Biochemist: Which surface of the target, a DUF4174 domain-containing protein from Bacteriovoracales, does this nanobody cover?

Target: MNSVILFSFLISGMLFSGEFRVIQCDETYHNLQSKVLKKNKFLAKDLKLQLQLKKEIQGCQLIGLDGGVKASSKKIFKLETLEALINSMPMRQAELREQGQNN

Starting nanobody: QVQLQESGGGLVQAGGSLRLSCAASGSISSKHFMGWYRQAPGKQREFVAISNADQTIYAGSVKGRFTISRDNAKNTVYLQMNSLEPEDTAVYYCNVVRSRRTYWGQGTQVTVSA

Structural biologist: Mainly a helical face around target T81, A84, L85 and S88, plus the neighbouring strand and loop from A71 to K78. Numbering is sequential along each chain, not an antibody scheme. All structures and outcomes here are computed, not measured.

Biochemist: The first candidate changes the binder's D to Q at position 54, in CDR2. What happens?

Structural biologist: D54 rests against target K78. The mutation is predicted to be deleterious. Q54 keeps that contact, so the contacts alone don't explain it.

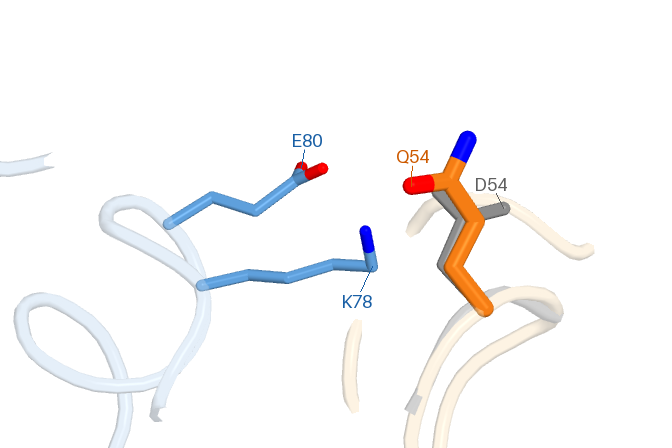
D to Q at position 54, with the old side chain gray, the new orange, and target K78 and E80 blue. In every panel, a dashed line is a polar contact in that particular model; the discussion ignores those that don't recur across predictions.

Biochemist: What about F to Y at position 33, in CDR1, with I to L at position 57, in CDR2?

Structural biologist: F33 covers target E80, T81 and A84, while I57 meets target S73 and F77. The pair is predicted to be neutral and isn't kept. Y33 adds hydrogen bonding to target T81, which L57 also reaches, without evident benefit.

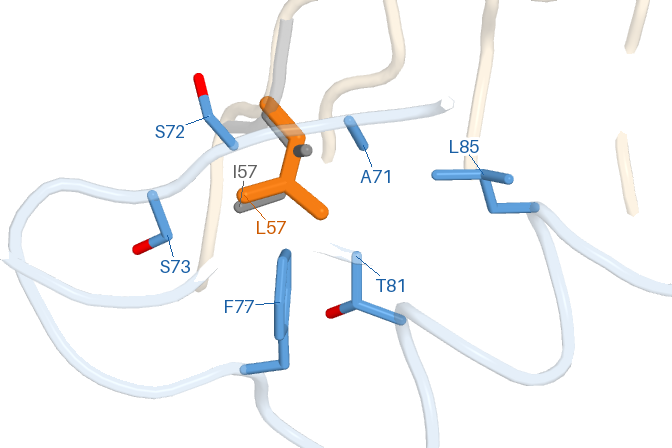
I to L at position 57, near target S73, F77 and T81.

Biochemist: And D to Y at position 54 with I to M at position 57?

Structural biologist: D54 touches target K78, and I57 target S73 and F77. Predicted affinity is far lower. No reliable binding arrangement emerges, so the cause stays unclear.

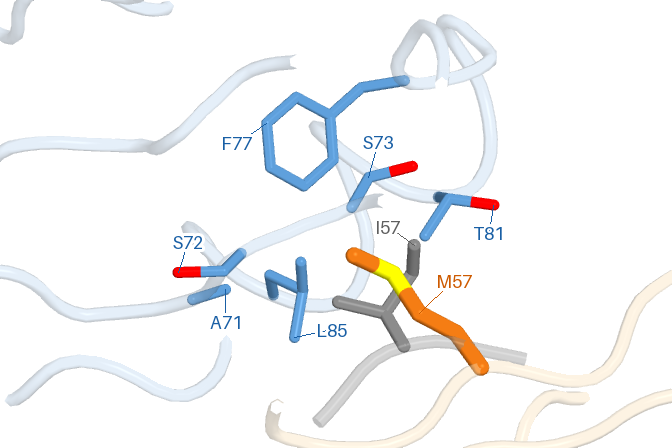
I to M at position 57, near target S73 and F77.

Biochemist: How about I to D at position 57 with T to N at position 102, in CDR3?

Structural biologist: I57 lies against target S73 and F77; T102 grazes target S88. This is expected to be a much weaker binder, and its placement is uncertain. Burying a charge beside an aromatic ring may be costly, though neither mutation is isolated.

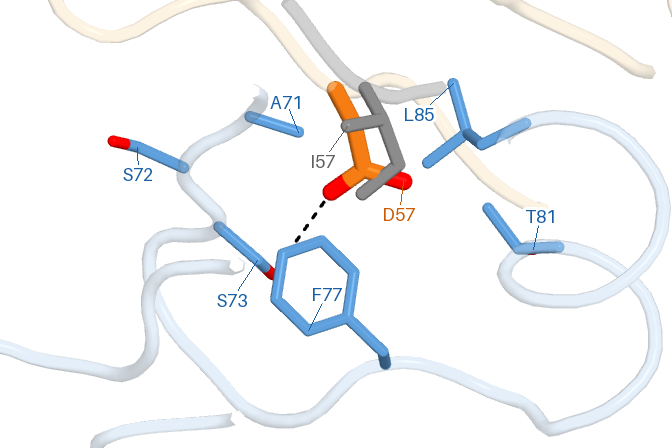
I to D at position 57, near target F77 and L85.

Biochemist: What of Q to D at position 55, in CDR2, with S to G at position 99, in CDR3?

Structural biologist: Q55 hydrogen-bonds to target T81 and the backbone of target I76 and K78; S99 has no stable contact. The pair is predicted to be beneficial and becomes the working design. The shorter D55 gives up those backbone bonds but keeps the one to target T81. The binder's backbone now bonds to target K78 through D54 and to target N87 through G99, while framework Y37 switches its bonding from target L85 to S88. Negative charge near lysine may help, as may glycine's flexibility, but the credit can't be divided.

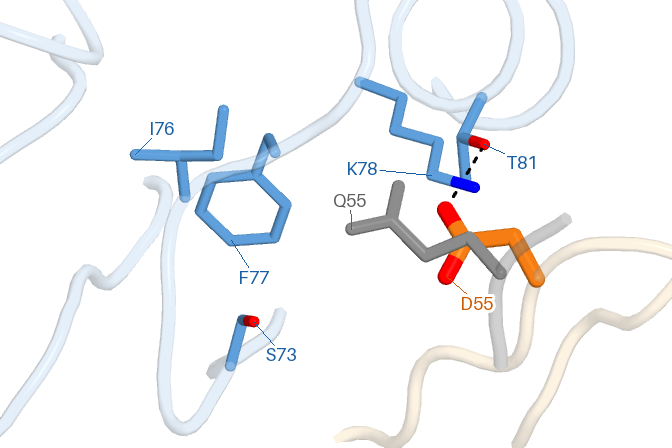
Q to D at position 55, near target I76, K78 and T81.

Biochemist: What does I to W at position 50, in CDR2, do?

Structural biologist: I50 sits on target A84. The mutation is expected to reduce affinity sharply. There is no dependable pose; tryptophan is probably too bulky so close to the helix.

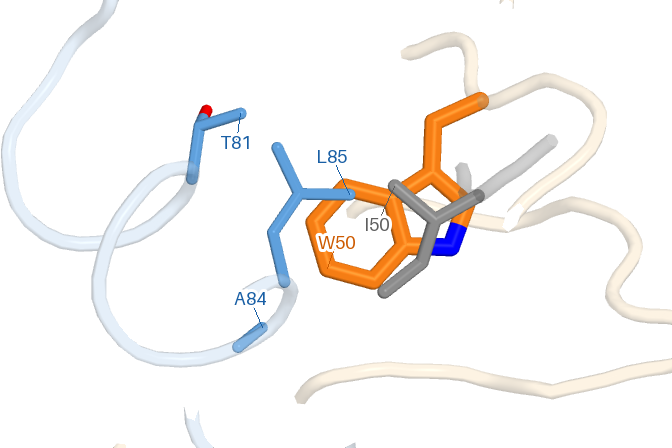
I to W at position 50, near target A84 and L85.

Biochemist: And I to L at position 50 with N to S at position 95, in CDR3?

Structural biologist: I50 contacts target A84, and N95 only brushes target S88. Predicted affinity is lower. L50 also reaches target L85, S95 makes no lasting contact, and binder Y37 returns its bonding from target S88 to L85. The pair may seat the helix less well.

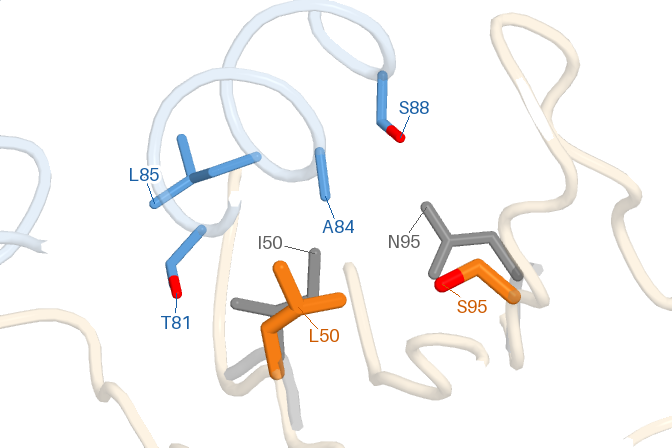
I to L at position 50 and N to S at position 95, near target A84, L85 and S88.

Biochemist: How does D to M at position 55 fare with Y to Q at position 58, also in CDR2?

Structural biologist: D55 touches target K78 and bonds to target T81; Y58 pairs backbone to backbone with target S72. The candidate is predicted to be strongly deleterious. It can't be placed confidently, perhaps because both CDR2 attachments are disturbed.

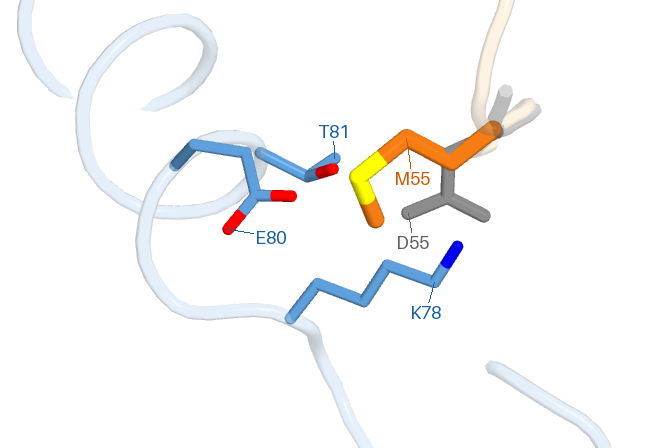
D to M at position 55, overlaid on the earlier design's pose near target K78 and T81.

Biochemist: What about T to V at position 102?

Structural biologist: T102 now touches target S88 and bonds to the backbone of target N87. The mutation is expected to enhance affinity and joins the working design. V102 loses that bond but nestles against target S88 and Q93, and binder I50 regains target L85. Valine swaps a hydroxyl for a methyl in a similar shape, suggesting that nonpolar packing is worth more here than the bond.

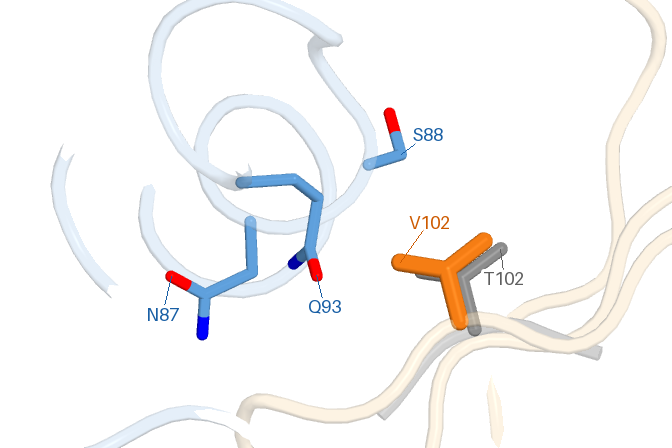
T to V at position 102, near target N87, S88 and Q93.

Biochemist: Staying in CDR3, what of R to I at position 100 with R to K at position 101?

Structural biologist: R100 currently forms a salt bridge with target D46, bonds to target Q93 and Q101, and touches target L96, but lies near the positive target R92. R101 contacts target N103. Predicted affinity is about the same, so the working design stands. I100 touches target L96 and Q101, and both new residues bond to target N102. Relieved repulsion may offset the lost salt bridge.

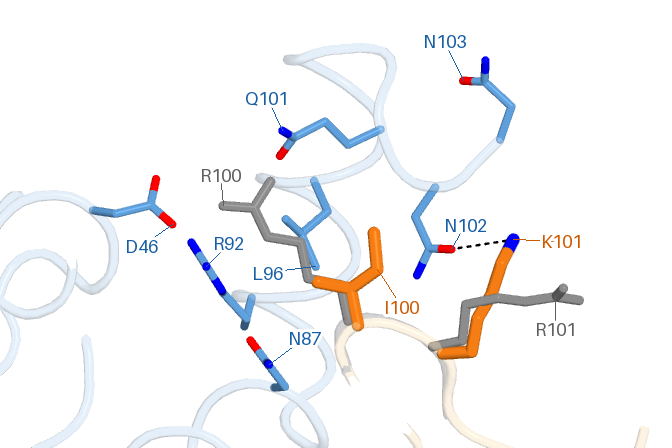
R to I at position 100 and R to K at position 101, near target D46, R92 and N102.

Biochemist: And V to L at position 97, in the same loop?

Structural biologist: V97 fits against target A84 and S88. A much weaker binder is expected. L97 meets target A84 and N87 instead, while binder Y37 loses its bond to the target S88 backbone and binder G99 its bond to target N87. The longer side chain probably pushes its neighbours off the helix.

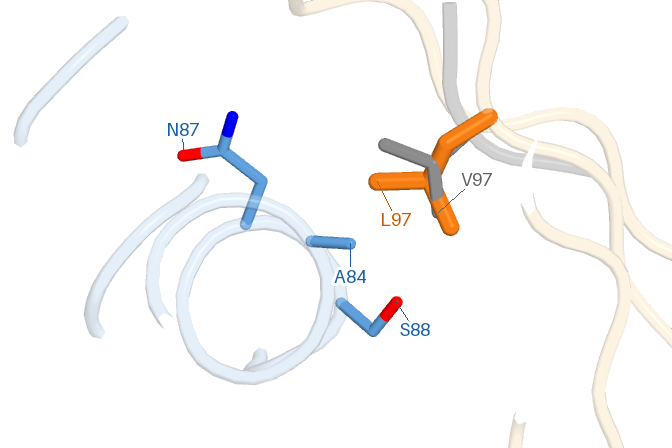
V to L at position 97, near target A84, N87 and S88.

Biochemist: What happens with I to V at position 57?

Structural biologist: I57 leans on target F77. The mutation is predicted to be neutral and isn't carried forward. V57 touches target F77 and T81, so a smaller branched side chain seems sufficient.

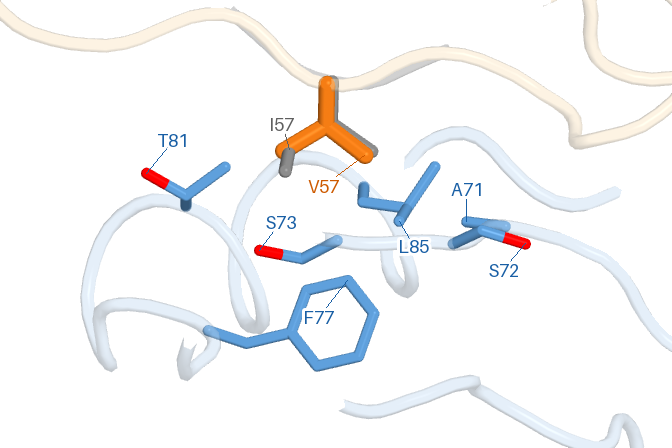
I to V at position 57, near target F77 and T81.

Biochemist: How about D to N at position 54 with Y to F at position 58?

Structural biologist: Their backbones bond to target K78 and S72, respectively. Predicted affinity is essentially unchanged, and the working design stays. Both bonds persist, suggesting that neither the charge nor the hydroxyl is essential in this design.

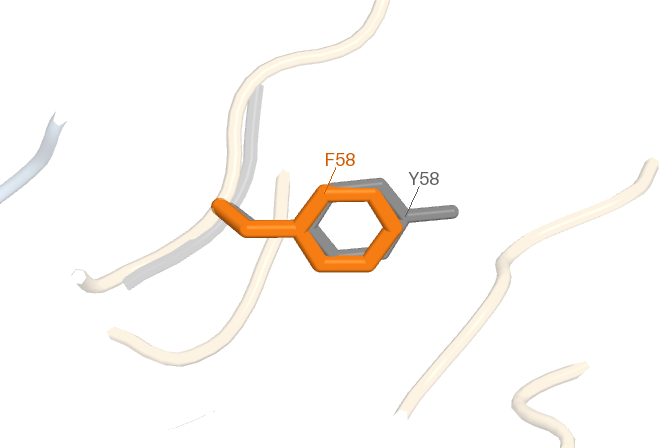
Y to F at position 58, with no target residue close enough to draw.

Biochemist: And Y to Q at position 58 with A to V at position 59?

Structural biologist: Y58 has its backbone bond to target S72, and A59 skims target K70 and A71. The pair is expected to reduce affinity greatly. Q58 loses that bond, V59 hardly reaches target K70, and binder D54 loses its bond to target K78. An aromatic ring may steady CDR2, although valine could also be responsible.

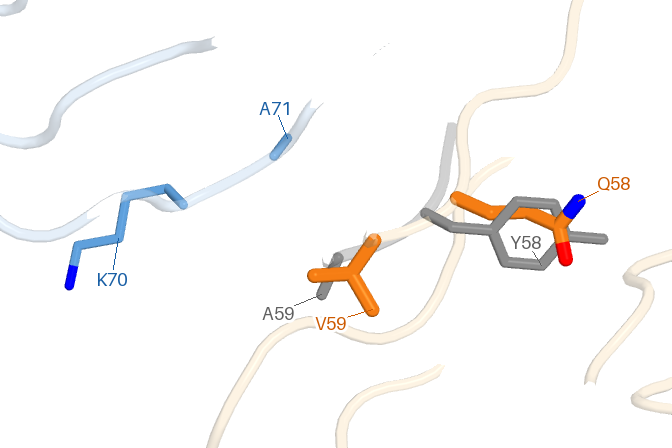
Y to Q at position 58 and A to V at position 59, near target K70 and A71.

Biochemist: What about I to Y at position 57 with R to L at position 100?

Structural biologist: I57 touches target F77, while R100 engages target D46, Q93, L96 and Q101. Predicted affinity is far lower. Y57 spreads over target S73, F77 and T81, L100 keeps only target L96, and binder D54 and D55 lose hydrogen bonds, though D55 gains a salt bridge to target K78. Since an earlier candidate tolerates losing R100, crowding by tyrosine is plausible but unproven.

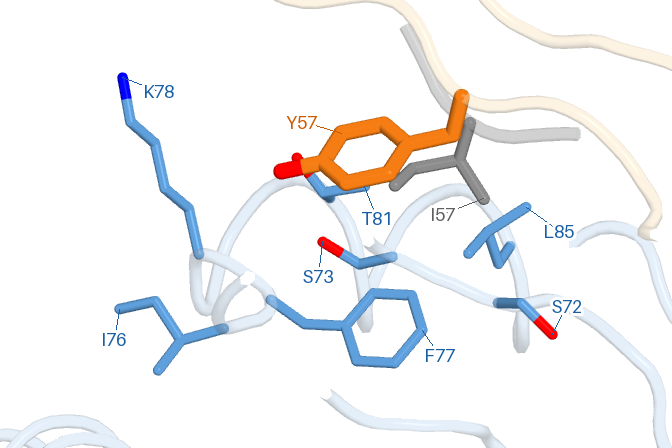
I to Y at position 57, near target S73, F77 and T81.

Biochemist: What follows from D to G at position 55 with Y to L at position 58?

Structural biologist: D55 contacts target K78 and T81, and Y58 bonds to target S72. Together the mutations are predicted to be highly deleterious. G55 scarcely meets target T81, and L58 only grazes target A71 and S72. Losing both hydrogen bonds probably loosens CDR2.

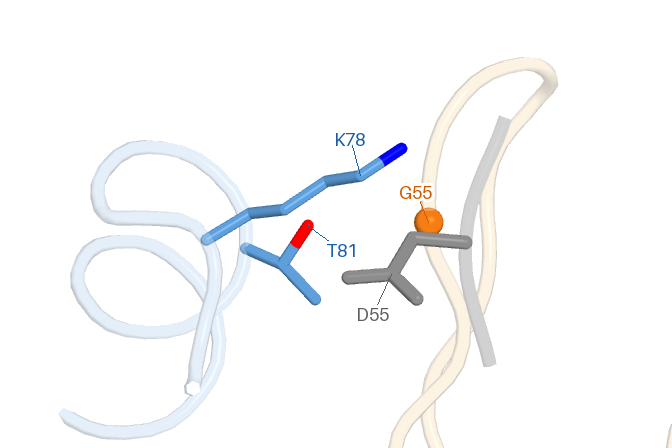
D to G at position 55, near target K78 and T81.

Biochemist: And A to I at position 59 with R to N at position 101?

Structural biologist: A59 brushes target K70 and A71; R101 lies against target N103 and bonds to its backbone. This is expected to be a weaker binder. I59 makes only glancing contacts, N101 keeps the bond without the packing, and binder I50 loses target L85. Reduced packing may be the reason.

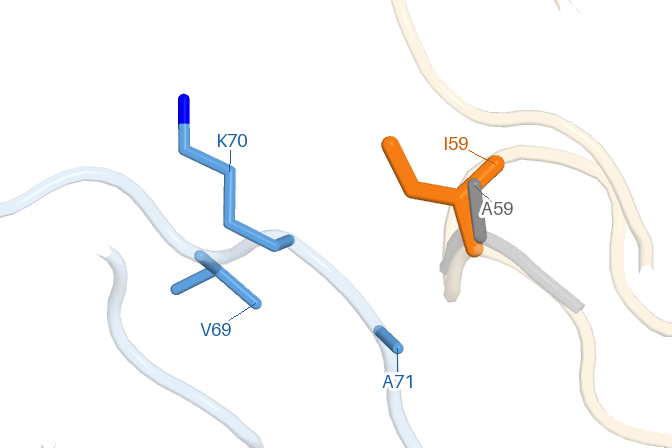
A to I at position 59, near target V69, K70 and A71.

Biochemist: Which design is best overall?

Structural biologist: The one carrying Q to D at position 55, S to G at position 99 and T to V at position 102. Its predicted affinity is far higher than the starting nanobody's, and its interface is modelled confidently.

Final nanobody: QVQLQESGGGLVQAGGSLRLSCAASGSISSKHFMGWYRQAPGKQREFVAISNADDTIYAGSVKGRFTISRDNAKNTVYLQMNSLEPEDTAVYYCNVVRGRRVYWGQGTQVTVSA

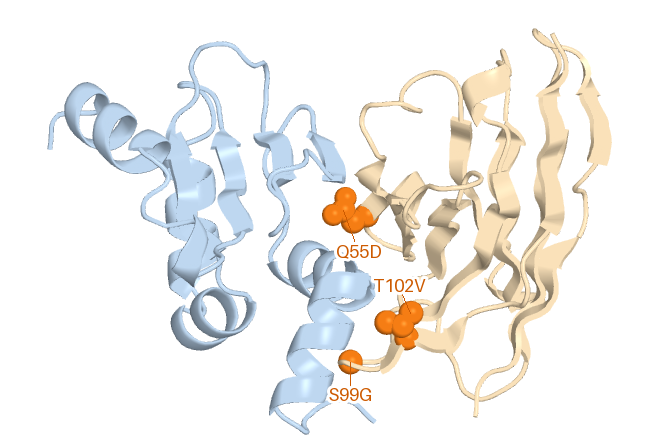
The final complex, with the target pale blue, the binder pale orange and the mutated side chains as orange spheres.

Biochemist: So what does this target want from a binder?

Structural biologist: The predictions favor a close hydrophobic fit around target A84, L85 and S88, supplied by binder F33, F47, I50, V97 and V102, with hydrogen bonds from binder Y37. They favor D55 beside target K78 and T81 together with G99 beside target N87. Binder position 57 suits a branched aliphatic side chain against target F77, and position 58 appears to suit an aromatic one, its backbone paired with target S72. Positions 100 and 101 allow some variation.

They disfavor extra bulk at binder positions 50 and 97. Less certainly, because those mutations come in pairs, they also disfavor D, M or Y at 57, larger residues at 59, and losing D55 or the ring at 58.